Shaping a minibinder against an EthD domain-containing protein

The starting design was a 93-residue minibinder that paired its strands with those of its target, an EthD domain-containing protein from Pseudomonadota. All structures and binding effects described here were computed, and none was measured.

Target sequence: MYFIVSYRRAPGMRFDSRYYVEQHIPLVEKTWKPFGLDYIDAFFPSREDSDVIVVAMCRFKDRAALDAALAAEETAIIMADIEKYTDGEPDRHVTEVFQLSR

Starting design: MRVKFTFTISSKKGFEVADKVEDVIEEAVENGILDVYEIARKIEEKLGEGFEVFVAYRQSPDGKKELVVFNPELGILVNVKAEFRFLSEEENQ

Structure prediction before any mutation:
């Protein structure tokens, strides 16, 4: 189960990518690991002219784990940290996934 | 050099995308192209309009590359981890 957070460029929007990857992502990892988060990383566009700043992907073991993490009191710590790196609004997505190895 | 792939795919439509990604990466490696940003651009060229490729921040020191291919209009997300196998065993002295 993936939880996906992305930020799109907007005129005048502040986004501190260094804080995001060095402080926010590790905070999310630490906070949600007890709730079945088994993977998180940030992904940056390959093109300089992209409208997207960053895509963060969080993998939870199942939907129940994701729902528990989102509802946890500890999640308030994550939400309060957002203003430290951005004044923008993220897009959020949830999807099931299939794994294939070759 | 060999490439081992692990794909994580958000929809059944993404399996064809994963096949194309595999083909692009294998061709790039055969031609000596190992830079992940150059590979990402080649994937975008192959897949065309609506698809964008994103590069993982946390890169493994052992040569693993991780990308996400995303098309939000089609609801397609493909995460790919590619492990490049070098001939280091023959050079291990």
């Amino acid at each position: 189960m993936y939880f996906i957070v992305s930020y799109r460029r907007a005129p005048g929007m502040r986004f501190d990518s260094r804080y995001y990857v060095e402080q926010h992502i590790p905070l999310v990892e630490k906070t949600w690991k007890p709730f079945g988060l088994d993977y998180i990383d940030a992904f940056f566009p390959s093109r300089e002219d992209s409208d997207v700043i960053v895509v963060a992907m969080c993998r939870f073991k199942d939907r129940a784990a994701l729902d528990a993490a989102l509802a946890a009191e500890e999640t308030a710590i994550i939400m309060a940290d957002i203003e430290k790196y951005t004044d923008g609004e993220p897009d959020r997505h949830v999807t099931e996934v299939f794994q294939l190895s070759r | 050099m060999r490439v081992k792939f692990t794909f994580t795919i958000s929809s059944k439509k993404g399996f064809e995308v994963a096949d194309k990604v595999e083909d692009v990466i294998e061709e790039a490696v055969e031609n000596g192209i190992l830079d992940v940003y150059e590979i990402a651009r080649k994937i975008e060229e192959k897949l065309g309009e609506g698809f964008e490729v994103f590069v993982a921040y946390r890169q493994s020191p052992d040569g693993k590359k991780e990308l996400v291919v995303f098309n939000p209009e089609l609801g397609i997300l493909v995460n790919v981890k590619a492990e490049f196998r070098f001939l280091s065993e023959e050079e291990n002295q």

The binder's first strand ran along the target's tail, with F5, F7 and I9 making backbone hydrogen bonds to target R102, L100 and F98. Its second strand and adjoining loop paired with target A42 through S46, setting binder F54 against a hydrophobic patch around target F43. Binder D19 and E22 formed salt bridges with target R102, as did E44 and E52 with target R47. Each mutant was compared with the parent sequence, the best design up to that point. Below, residues belong to the binder unless marked as the target's.

The first mutant combined F to E at position 54, A to S at 56, E to D at 66 and L to Y at 67. Predicted binding was greatly reduced, and the complex could not be modelled reliably. Placing a charge against the hydrophobic patch was a plausible cause, although that replacement was not isolated.

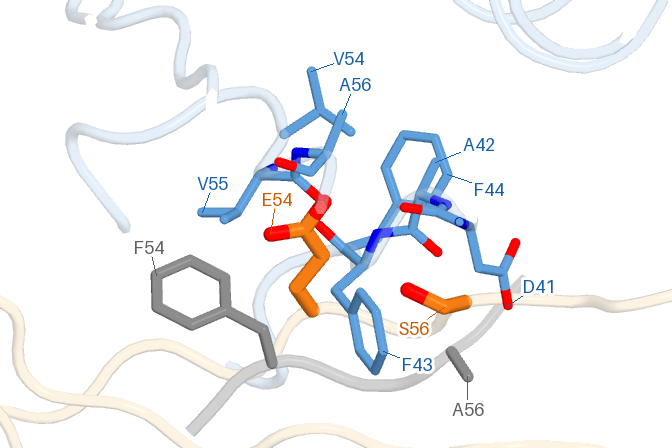
F to E at 54 and A to S at 56, overlaid on the parent pose near target F43 and F44, with old side chains gray, new ones orange and target residues blue. Throughout, dashed lines are the polar contacts of just the one model drawn; the description keeps to bonds found in a majority of the models.

Replacing V with I at position 55 and E with N at 66 improved predicted binding. I55 kept the backbone bond to target F44 and added packing against target S46. N66 gave up a hydrogen bond to target Y39 but removed a negative charge beside target D41. Better packing, less repulsion or both may have helped. This mutant became the parent sequence.

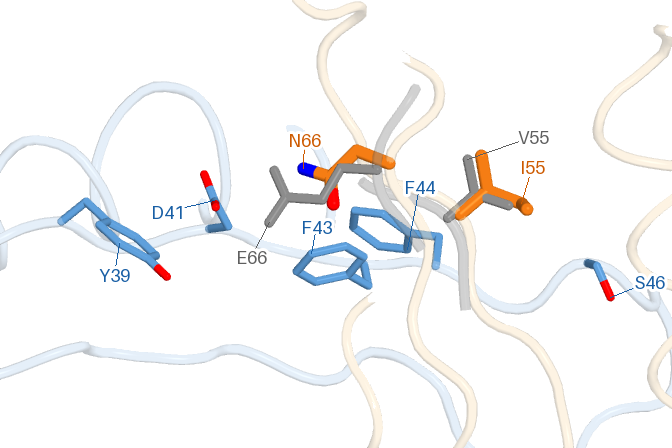
V to I at 55 and E to N at 66, with target Y39, D41, F43 and S46.

A mutant with T to Q at position 6, S to V at 11, V to N at 53 and Y to L at 57 was expected to be a much weaker binder. No dependable pose emerged to explain it. Asparagine may have supported the second strand poorly, or leucine may have failed to replace the tyrosine ring against target V21 and F44.

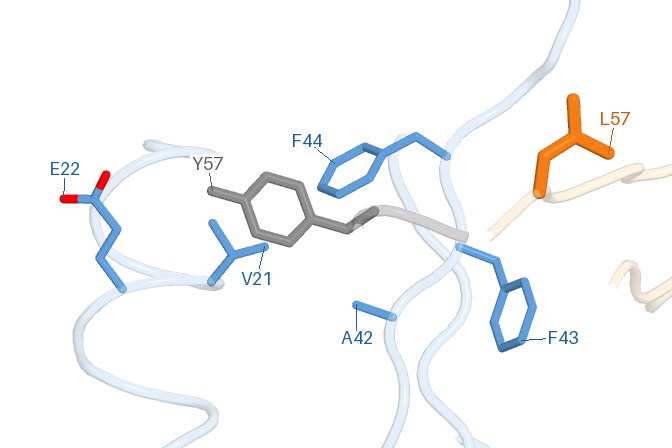
Y to L at 57, overlaid on the parent pose near target V21, A42 and F44.

Together, A to N at position 56 and P to E at 72 were predicted to be neutral. N56 added a hydrogen bond to target D41, and E72 reached from a loop to form a salt bridge with target R8. Such bonds may only repay the cost of displacing water. The parent sequence was retained.

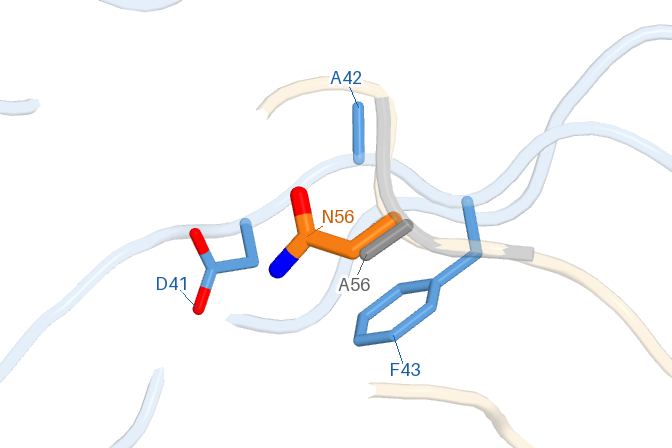
A to N at 56, beside target D41, A42 and F43.

With T to I at position 8 and K to E at 12, predicted binding was unchanged, and neither was kept. Isoleucine lay against target Y2 and V97 as threonine had, while position 12 lost only a glancing contact with target F98.

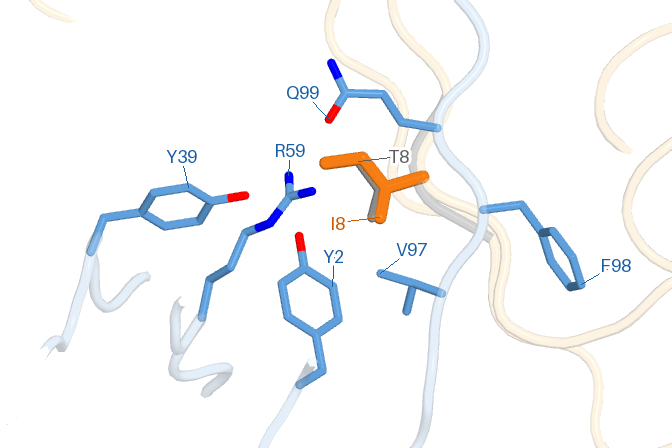
T to I at 8, near target Y2, V97 and Q99.

The pairing of L to I at position 67 with N to T at 79 scored far below the parent sequence. Position 67 remained at the fringe of target F43, but T79, on the fourth strand, only grazed target M57, where asparagine had packed. That loosening may have contributed.

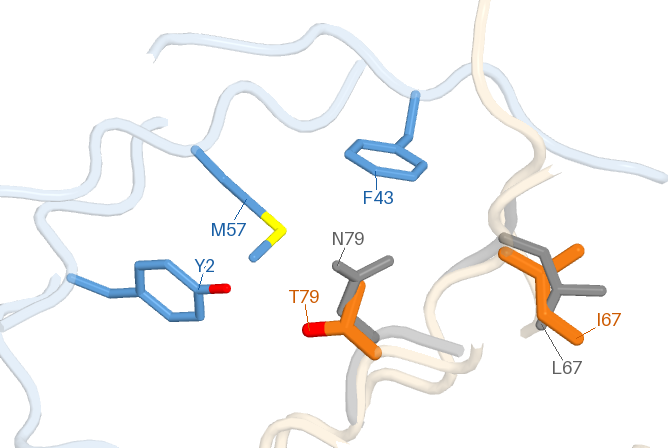
N to T at 79 and L to I at 67, with target Y2, F43 and M57.

Two helix replacements, F to L at position 15 and A to L at 40, were predicted to be harmful together. L15 still met target F98, and L40 gained packing against target S46, while E52 stopped packing against target R47. These mixed changes offered no clear explanation.

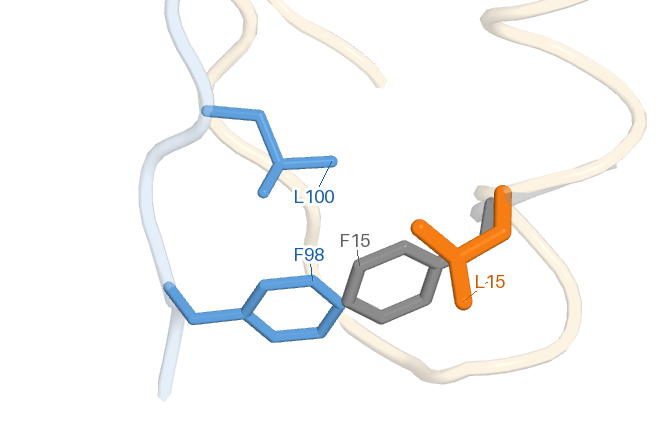
F to L at 15, beside target F98 and L100.

Predicted binding was reduced by I to F at position 9 with S to E at 11. The new ring rested on target F98 and the backbone pairing survived, but T8 lost its packing with target Y2, as did V68 with target M57. The added bulk may have shifted the sheet.

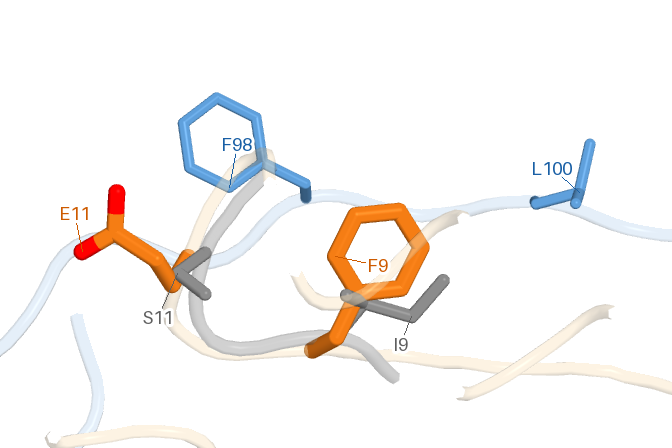
I to F at 9 and S to E at 11, near target F98 and L100.

Combining F to W at position 5, T to I at 8, A to M at 56 and R to M at 58 was predicted to be strongly deleterious. The contacts did not show why, since the old ones persisted and M56 added packing against target D41. The earlier tolerance of I8 pointed toward the other replacements.

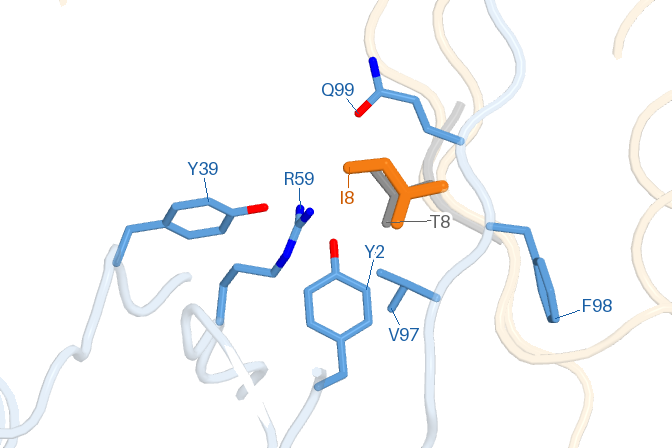
T to I at 8, among target Y2, V97 and Q99.

The mutant carrying V to E at position 3, Y to Q at 37, R to F at 58 and P to T at 72 scored far below the parent sequence. F58 found target I25 and D41, but Q37 largely withdrew from target S46, and F15 no longer packed against target F98. The lost helix contacts may have outweighed the gain.

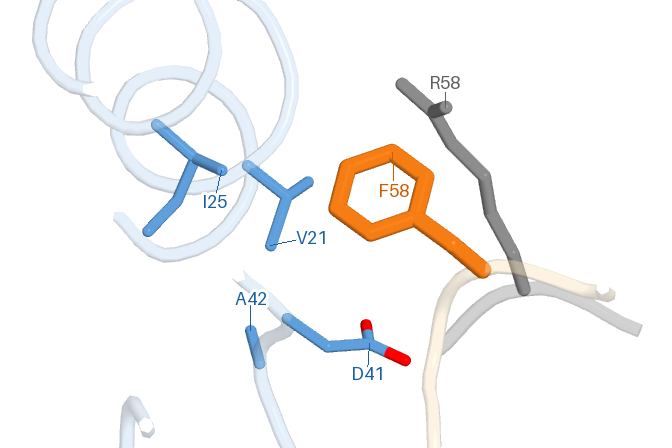
R to F at 58, near target I25 and D41.

F to L at position 5 and S to T at 10 were predicted to be harmless, but were not carried forward. L5 preserved the backbone bond to target R102, which needs no aromatic ring. Position 10 traded a backbone hydrogen bond to target T95 for packing against it.

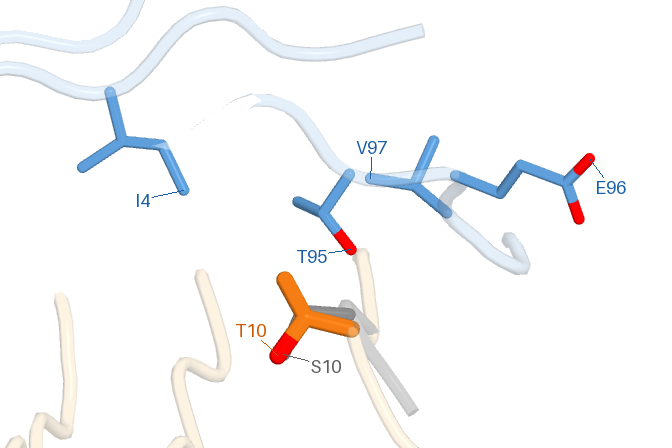
S to T at 10, beside target T95, E96 and V97.

Reverting I to V at position 55 while changing N to V at 66 gave an expected weaker binder. Both sites kept their partners, target F44 and S46 for the former and target F43 for the latter. The cause was therefore unclear, though less bulk at 55 or lost polarity at 66 could have mattered.

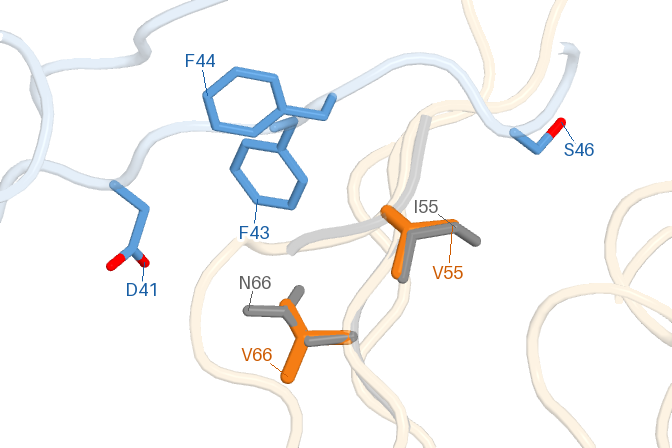
I to V at 55 and N to V at 66, with target D41, F43, F44 and S46.

The combination of T to N at position 6, S to V at 10, A to N at 56 and P to E at 72 was predicted to be beneficial. N6 exchanged packing on target Q99 for a hydrogen bond to target S101, and V10 settled against target T95. N56 bonded to target D41 and the backbone of target A42, while E72 paired with target R8. Because the latter two replacements had been neutral in the same parent, the gain appeared to require N6, V10 or both. All four entered the new parent sequence.

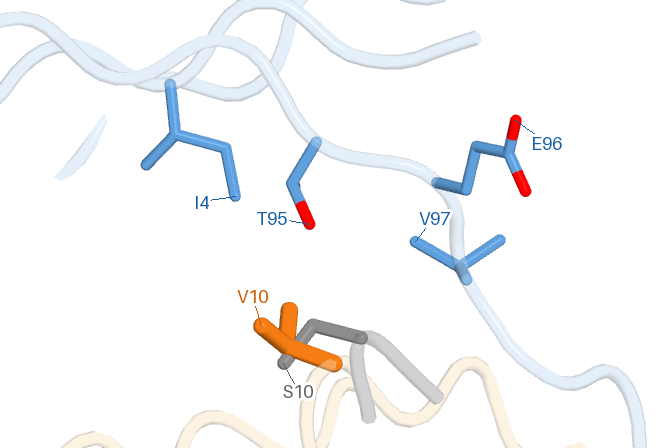
S to V at 10, near target I4, T95 and V97.

N to I at position 66 with E to K at 72 reduced predicted binding. In this parent N66 hydrogen-bonded to target D41, which an isoleucine side chain cannot do. K72 swapped the salt bridge with target R8 for one with target D51. Either change could have been responsible.

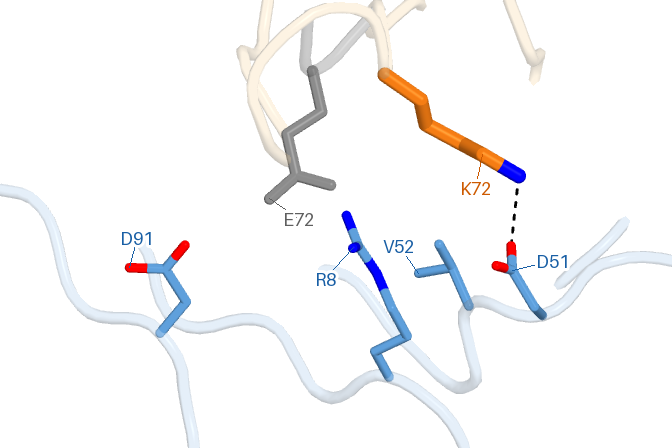
E to K at 72, among target R8, D51 and D91.

A mutant with K to E at position 12, Y to N at 37, I to V at 55 and N to A at 79 was expected to bind far more weakly. E12 left target F98, although A79 still reached target M57. Target S46 lost packing from positions 37 and 55, along with hydrogen bonding from E44 and the backbone pairing with V53, suggesting that this region had loosened.

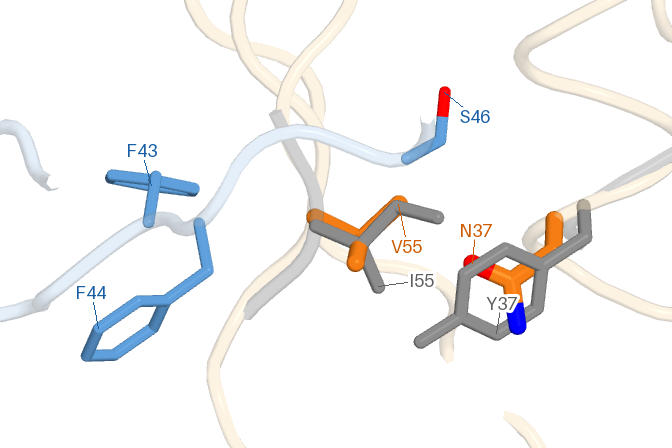
I to V at 55 and Y to N at 37, with target F43, F44 and S46.

Changing K to E at position 12, F to M at 15, E to Y at 22 and L to V at 67 was predicted to be deleterious. M15 lost the ring's contact with target F98, and Y22 leaned on target R102 where glutamate had formed a salt bridge. Both were plausible costs, as was the lost bond from N66 to target D41.

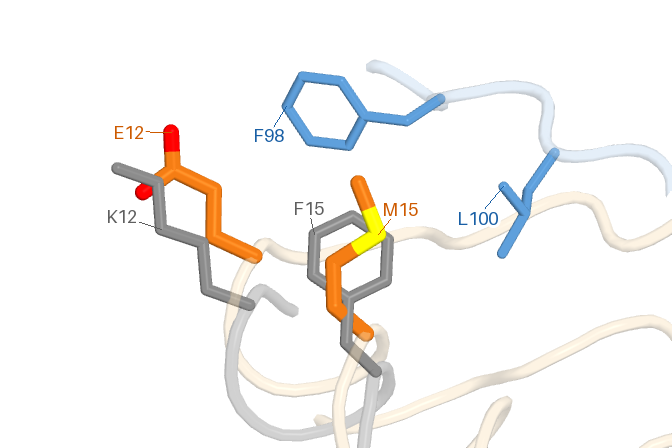
F to M at 15 and K to E at 12, near target F98 and L100.

F to L at position 5 with V to L at 68 left predicted binding unchanged. L5 again held the backbone bond to target R102. L68 stayed on target F43 and extended to target V55 without evident benefit, so the parent sequence stood.

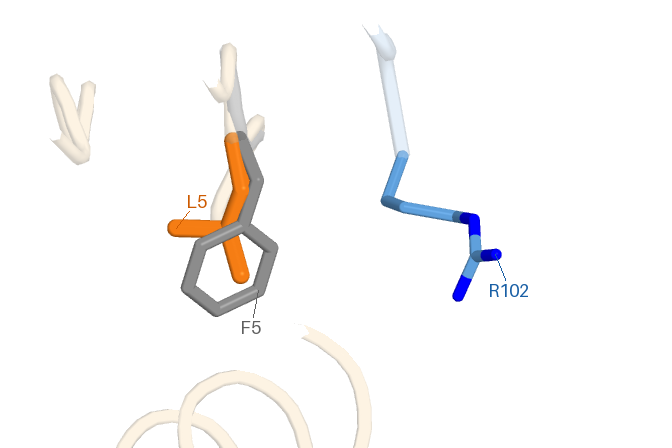
F to L at 5, beside target R102.

The best design thus carried N6, V10, I55, N56, N66 and E72. Its interface was modelled with confidence, and its predicted binding was greatly improved over the start.

Final design: MRVKFNFTIVSKKGFEVADKVEDVIEEAVENGILDVYEIARKIEEKLGEGFEVFINYRQSPDGKKNLVVFNEELGILVNVKAEFRFLSEEENQ

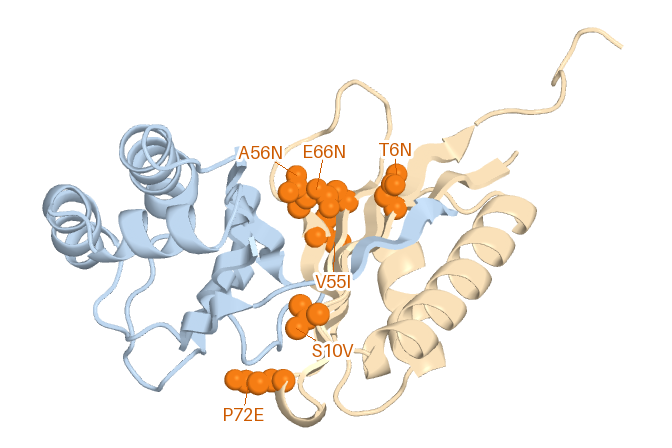
The final complex, with the target pale blue, the binder pale orange and side chains that differ from the start as orange spheres.

The predictions favored a binder that paired its strands with the target's tail and with target A42 through S46. Hydrophobic side chains at 54 and 68 covered target F43, Y57 lay against target F44, and Y37 and I55 supported target S46. Neutral, polar asparagines at 56 and 66 suited target D41, while acidic residues at 19, 22, 44, 52 and 72 met the target's arginines. Along the tail, the preferred design offered a hydrogen-bonding side chain at 6, a small hydrophobic one at 10 and an aromatic ring at 15.

Positions 5, 8 and 68 tolerated modest hydrophobic replacements. The predictions disfavored mutants that put a charge at 54, made 66 hydrophobic, shortened N79 or removed the rings at 15, 37 or 57, although each of these changes was seen only in company with others.